Fitting a nanobody to a surface of mixed charge

How can a binder cover a surface where acids, bases, greasy side chains and exposed backbone lie side by side? Each needs a different partner, and covering a polar group costs it the water around it. That is the problem at this site on the dinitrogenase iron-molybdenum cofactor biosynthesis protein from a Clostridiaceae bacterium. All structures and outcomes here come from computer prediction, and none has been confirmed by experiment.

Target sequence: MKIAITTSGPSLEDELDKRFGRAETILVYDTDTHFVEVINNAAGAPSGGAGIAAAQRLVDRDVAAVITGQVGPNALRVLEAAGIRLVQGFPGSAKSNLDAFKAGNMGDLQQFVPLHSVK

Starting nanobody (VHH): QVQLQESGGGLVQPGGSLRLSCAASGDISRIGEMGWYRQSPGKQRELVATIQSNGRTWHVYSVKGRFTISRENAKNAWYLQMNSLKPEDTGVYYCHAYRYGGPDSWGQGTQVTVSS

Residues are numbered sequentially along each chain, not by an antibody scheme. The nanobody meets the target with its CDR loops and part of its framework. Each design mutates the current lead, initially the starting nanobody, and is compared with it.

What happens when Glu33 in CDR1 goes to Leu and Arg56 in CDR2 goes to Ser?

Result: The design ranks far lower. In the lead, Glu33 forms a salt bridge with target Arg85, and Arg56 forms one with target Asp62. Neither replacement carries a charge, and the mutant has no reliable modelled position on the target. Either mutation, or both, could be responsible.

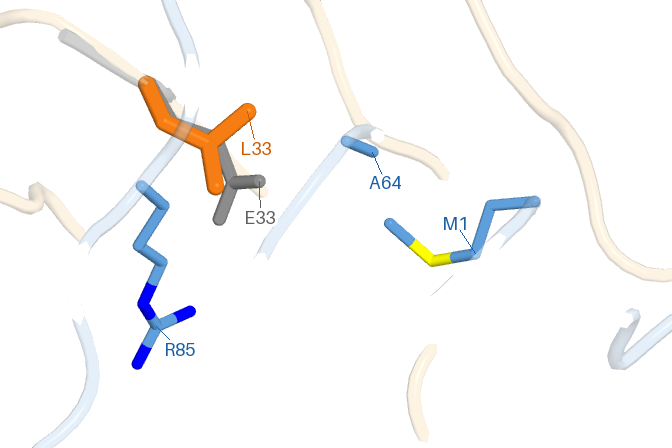
Glu33 to Leu, overlaid on the earlier pose near target Met1, Ala64 and Arg85, with the old side chain gray, the new one orange and target residues blue. Here and below, any dashes link polar atoms that lie close in one sampled model; the text counts only contacts that most of the models share.

How does Asp104 to Ser, in CDR3, fare?

Result: Predicted affinity increases, and this design becomes the current lead. Asp104 forms a salt bridge with target Arg85, whereas Ser104 makes no consistent target contact, so the contacts do not explain the gain. Possibly a second acid beside Arg85, already paired with binder Glu33, does not repay the cost of shedding its water.

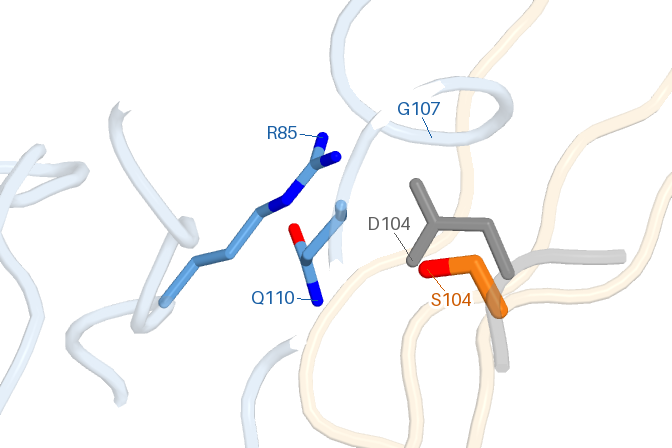
Asp104 to Ser, with target Arg85, Gly107 and Gln110.

What follows from His96 to Asp together with Tyr100 to Thr, both in CDR3?

Result: This is a much poorer predicted binder. His96 only grazes target Arg85, but Tyr100 lies against target Glu80, Ile84 and Leu86 and hydrogen-bonds to the Ile84 backbone. The mutant cannot be placed with confidence. Threonine is probably too small to stand in for the ring, though the new acid may also contribute.

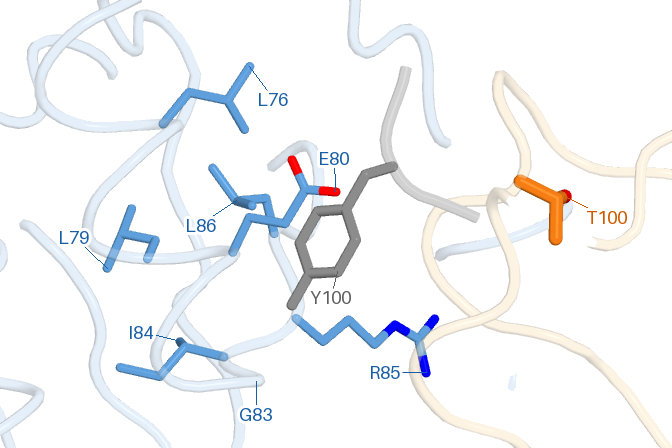
Tyr100 to Thr, overlaid on the earlier pose near target Glu80, Ile84 and Leu86.

How do Glu33 to Arg and Tyr100 to Asn work as a pair?

Result: Predicted affinity decreases sharply, and no dependable complex emerges. Binder position 33 now brings a positive charge toward target Arg85, its former salt-bridge partner, while position 100 loses the ring that rests on target Ile84 and Leu86. Both are plausible causes.

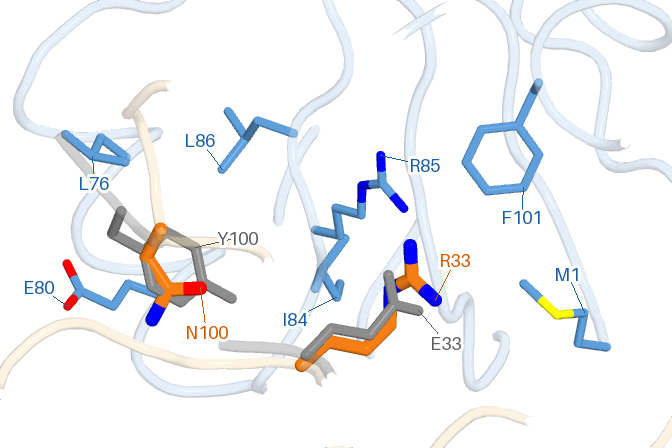
Glu33 to Arg and Tyr100 to Asn, overlaid on the earlier pose near target Glu80, Ile84, Arg85 and Leu86.

What does Arg56 to Lys do?

Result: The ranking is essentially unchanged, and the lead keeps arginine. Like Arg56, Lys56 sits against target Asp62 and forms a salt bridge with it. This loop acid appears to accept either long, positive side chain.

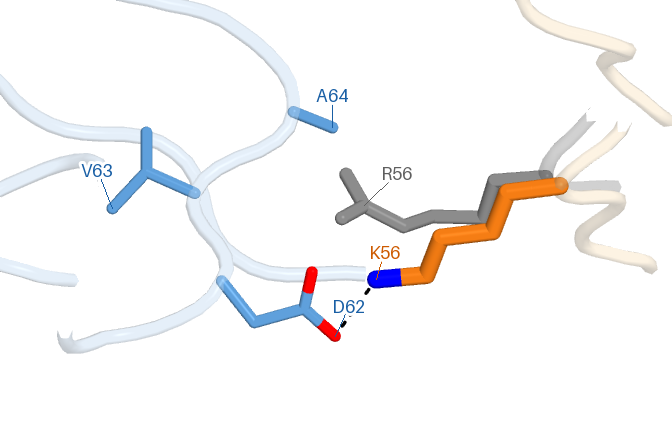
Arg56 to Lys, with target Asp62, Val63 and Ala64.

What about Tyr100 to Asn alone?

Result: The mutation is expected to reduce affinity greatly. With no other change, the model loses a trustworthy binding arrangement. Asparagine can form hydrogen bonds, but it probably lacks the reach and broad face that tyrosine lays across target Glu80, Ile84 and Leu86. This mutation could by itself account for the earlier result with Arg33.

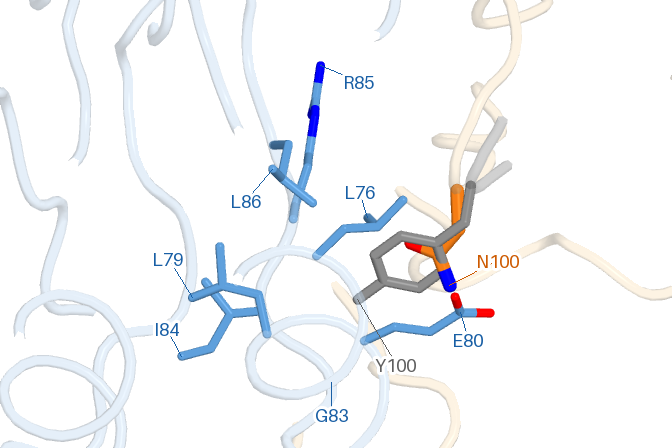
Tyr100 to Asn, overlaid on the earlier pose near target Glu80, Ile84 and Leu86.

How does His96 to Glu compare with the lead?

Result: It ranks far lower, with no convincing placement on the target. His96 hardly reaches target Arg85, so lost contacts explain little. An acid might seem a natural partner for that arginine, but both designs with one at binder position 96 fare badly. It may be poorly solvated there, or it may disturb the base of CDR3.

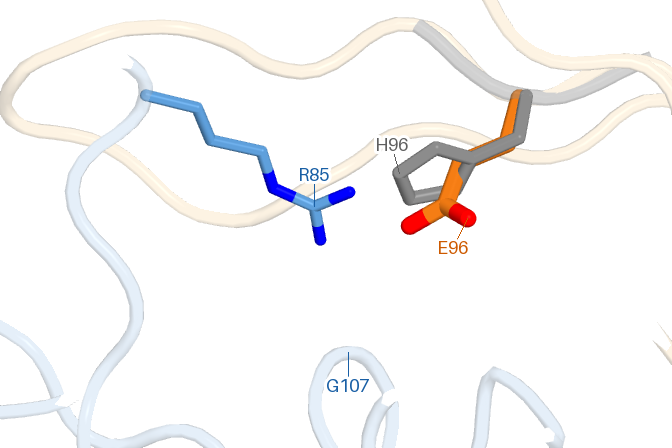
His96 to Glu, overlaid on the earlier pose near target Arg85 and Gly107.

What happens with Tyr98 to Phe and Tyr100 to Ile, both in CDR3?

Result: A far poorer predicted binder emerges, and its position is uncertain. In the lead, Tyr98 lies along target Arg85 and Leu86, on a strand, and hydrogen-bonds to the Leu86 backbone, while Tyr100 bonds to the neighbouring Ile84 backbone. The mutant loses the hydroxyl at 98 and the whole ring at 100. Hydrophobicity alone seems insufficient for this pair.

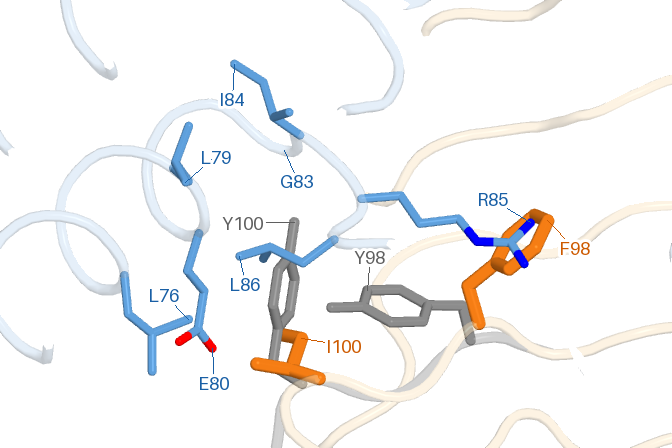
Tyr98 to Phe and Tyr100 to Ile, overlaid on the earlier pose near target Ile84, Arg85 and Leu86.

What is the effect of Tyr100 to Phe with Ser104 to Arg?

Result: Predicted affinity decreases steeply, and the model settles on no reliable complex. Phenylalanine keeps the ring but lacks the hydroxyl, which may supply the bond to the target Ile84 backbone. Arg104 replaces a serine that has no regular partner and could be repelled by target Arg85. The two effects cannot be separated.

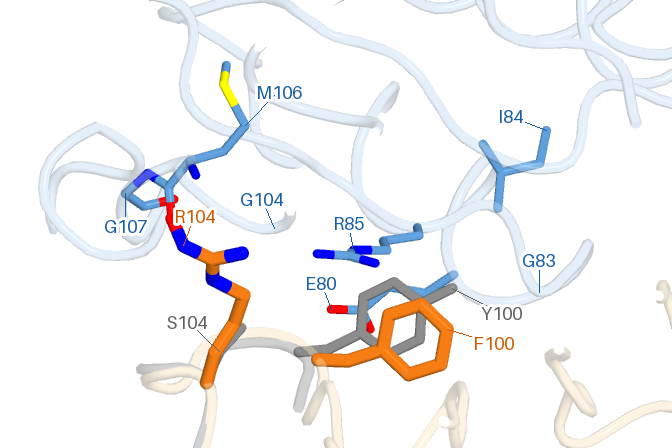
Tyr100 to Phe and Ser104 to Arg, with target Glu80, Ile84, Arg85 and Gly107.

And if Tyr100 to Phe is paired with Glu33 to Thr?

Result: This design also ranks far lower and lacks a credible binding geometry. Threonine is short and neutral, so it cannot keep the salt bridge to target Arg85. Phe100 is common to this design and the previous one, which casts suspicion on it without isolating it.

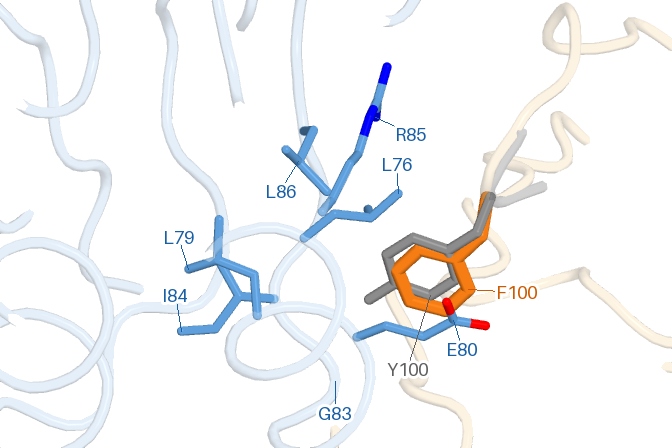
Tyr100 to Phe, overlaid on the earlier pose near target Glu80, Ile84 and Leu86.

What does Glu33 to Asp do on its own?

Result: A large decrease in affinity is predicted. The charge is the same, yet the arrangement in which Glu33 pairs with target Arg85 gives way to an uncertain one. Aspartate is one methylene shorter, which suggests that reach matters at this position and that negative charge is not enough.

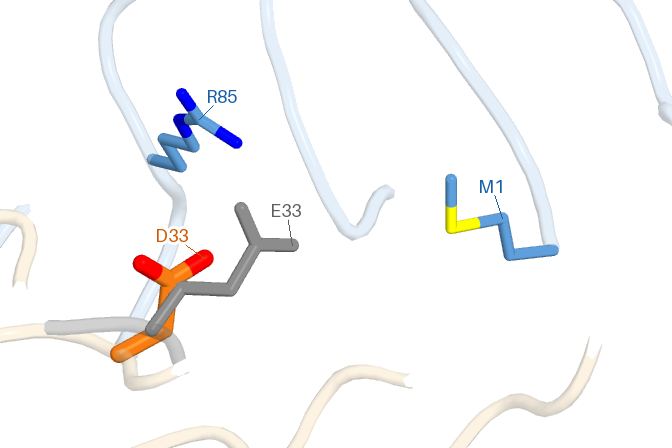
Glu33 to Asp, with target Met1 and Arg85.

How does Arg56 to Lys fare alongside Tyr98 to Ile?

Result: The pair is expected to reduce affinity severely, and no firm placement is found. Lys56 alone preserves the salt bridge to target Asp62, so Ile98 is the likely cause. Its branched side chain probably cannot lie along target Arg85 and Leu86 as a flat ring does.

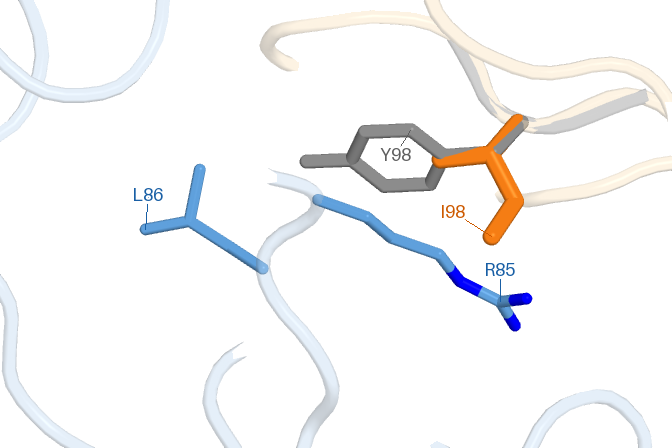
Tyr98 to Ile, overlaid on the earlier pose near target Arg85 and Leu86.

What comes of Asn54 to Arg, in CDR2, with Tyr98 to Thr?

Result: The design is a much poorer predicted binder, again without a dependable complex. Asn54 hydrogen-bonds to the backbone of target Ala82, in a helix, and arginine may be too long for that spot. Thr98 also removes the ring from the target strand, so neither mutation can be singled out.

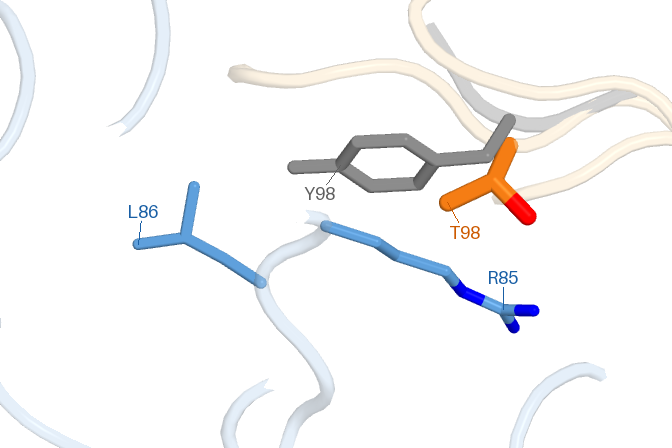
Tyr98 to Thr, overlaid on the earlier pose near target Arg85 and Leu86.

What about Tyr100 to Trp?

Result: It ranks lower, though less drastically than the other designs altered at this position. Trp100 still touches target Glu80, Ile84 and Leu86 and adds Leu79 and Gly83, but the hydrogen bond to the Ile84 backbone is gone. Binder Gln44 also loses its contact with target Ala103, and binder Asn54 its bond to target Ala82. The larger ring seems to hold the site while nudging the nanobody out of place.

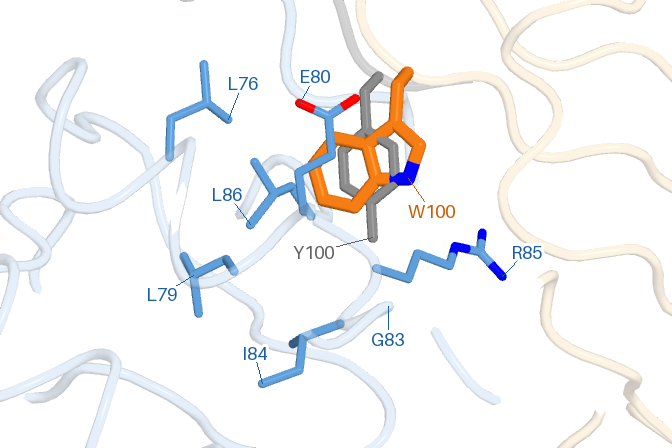
Tyr100 to Trp, with target Leu79, Glu80, Gly83, Ile84 and Leu86.

What happens when Glu33 goes to Met and Gln52, in CDR2, goes to Arg?

Result: The pair is expected to enhance affinity, and this design becomes the current lead. Met33 gives up the salt bridge and instead rests against target Ala64 and Arg85. Gln52 touches target Ala64 and hydrogen-bonds to the Ala64 and Gly83 backbone. Arg52 still touches Ala64, bonds to the backbone of Val63, Ala82 and Gly83, and adds a salt bridge with Asp62.

Arginine's spread of hydrogen-bond donors plausibly suits these exposed carbonyls, while methionine offers a long, unbranched chain like glutamate's. Neither mutation is tested alone, but in this combination the charge at 33 is dispensable.

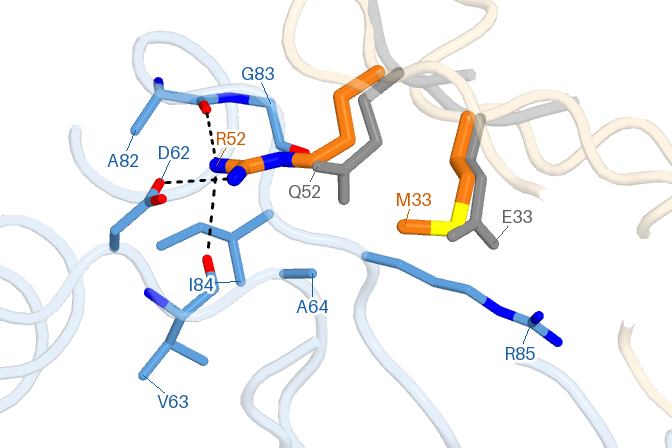
Glu33 to Met and Gln52 to Arg, with target Asp62, Val63, Ala64, Ala82, Gly83 and Arg85.

How does Tyr98 to Trp fare?

Result: Predicted affinity holds about steady, and the lead keeps tyrosine. Trp98 retains the packing against target Arg85 and Leu86 and the hydrogen bond to the Leu86 backbone, losing only the contact with Asp108. This position appears to accept either large, polar aromatic.

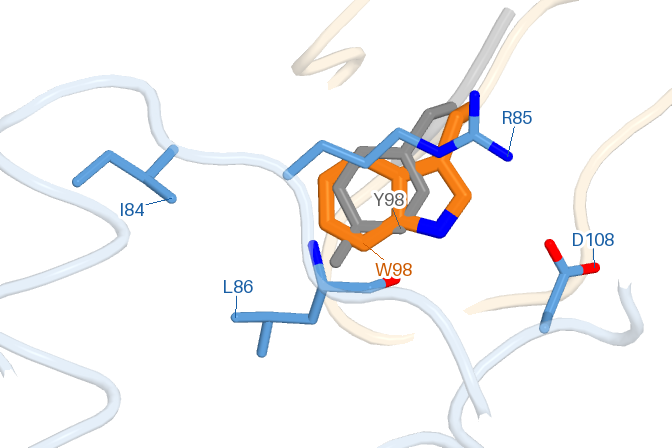
Tyr98 to Trp, with target Ile84, Arg85, Leu86 and Asp108.

What is the effect of Arg56 to Lys with Gly101 to Leu, in CDR3?

Result: This is a better predicted binder, and both mutations are carried forward. Lys56 keeps the packing and salt bridge with target Asp62. Gly101 has no lasting target contact, whereas Leu101 reaches target Leu76, on a helix, and Phe112, in a loop. Since Lys56 alone makes little difference in an earlier lead, the gain probably comes from covering this hydrophobic patch.

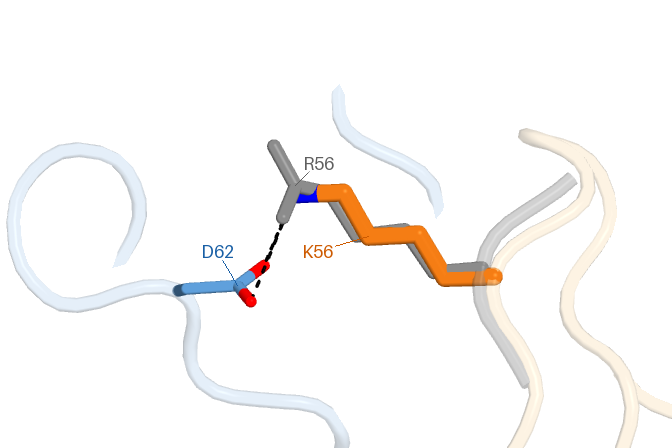
Arg56 to Lys, with target Asp62.

That design is the best overall and ranks far higher than the start, with a confidently predicted interface. It carries Glu33 to Met, Gln52 to Arg, Arg56 to Lys, Gly101 to Leu and Asp104 to Ser.

Final nanobody: QVQLQESGGGLVQPGGSLRLSCAASGDISRIGMMGWYRQSPGKQRELVATIRSNGKTWHVYSVKGRFTISRENAKNAWYLQMNSLKPEDTGVYYCHAYRYLGPSSWGQGTQVTVSS

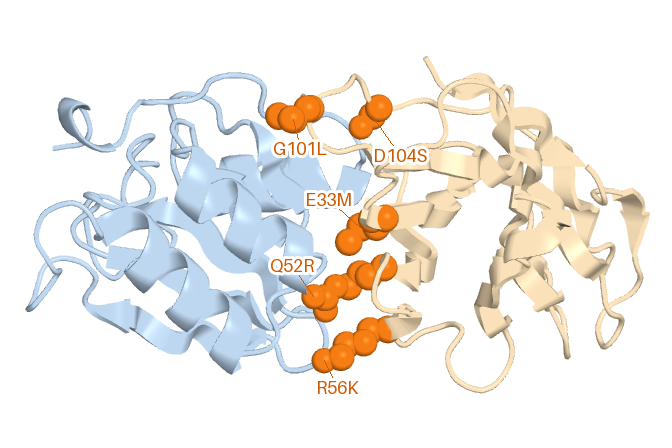
The whole final complex, with the target pale blue, the binder pale orange and the side chains that differ from the start as orange spheres.

What does this target want from a binder? The predictions favor aromatics that pack and hydrogen-bond along target Ile84 to Leu86: tyrosine at binder position 100, and tyrosine or tryptophan at 98. They favor positive charge facing target Asp62, with arginine or lysine at 56 and arginine at 52, the latter tested only with Met33. Position 33 appears to need a long, unbranched side chain beside target Arg85, and leucine at 101 suits target Leu76 and Phe112. Serine is preferred to aspartate at 104, and in the final model it hydrogen-bonds to target Asp108.

Around this core, binder Arg30 pairs with target Glu80, and binder Asn54 bonds to the target Ala82 backbone. Framework Tyr37, Gln44, Arg45, Leu47 and Trp106 cover target Lys102 to Asn105, while framework Trp58 and Lys64 meet target Asp32. Of these supporting residues, only Asn54 is ever mutated.

The predictions argue against small or branched side chains at 98 and 100, tryptophan at 100, aspartate at 33 and acids at 96. On this surface, an acid placed near the target's arginine is no guarantee of higher predicted affinity.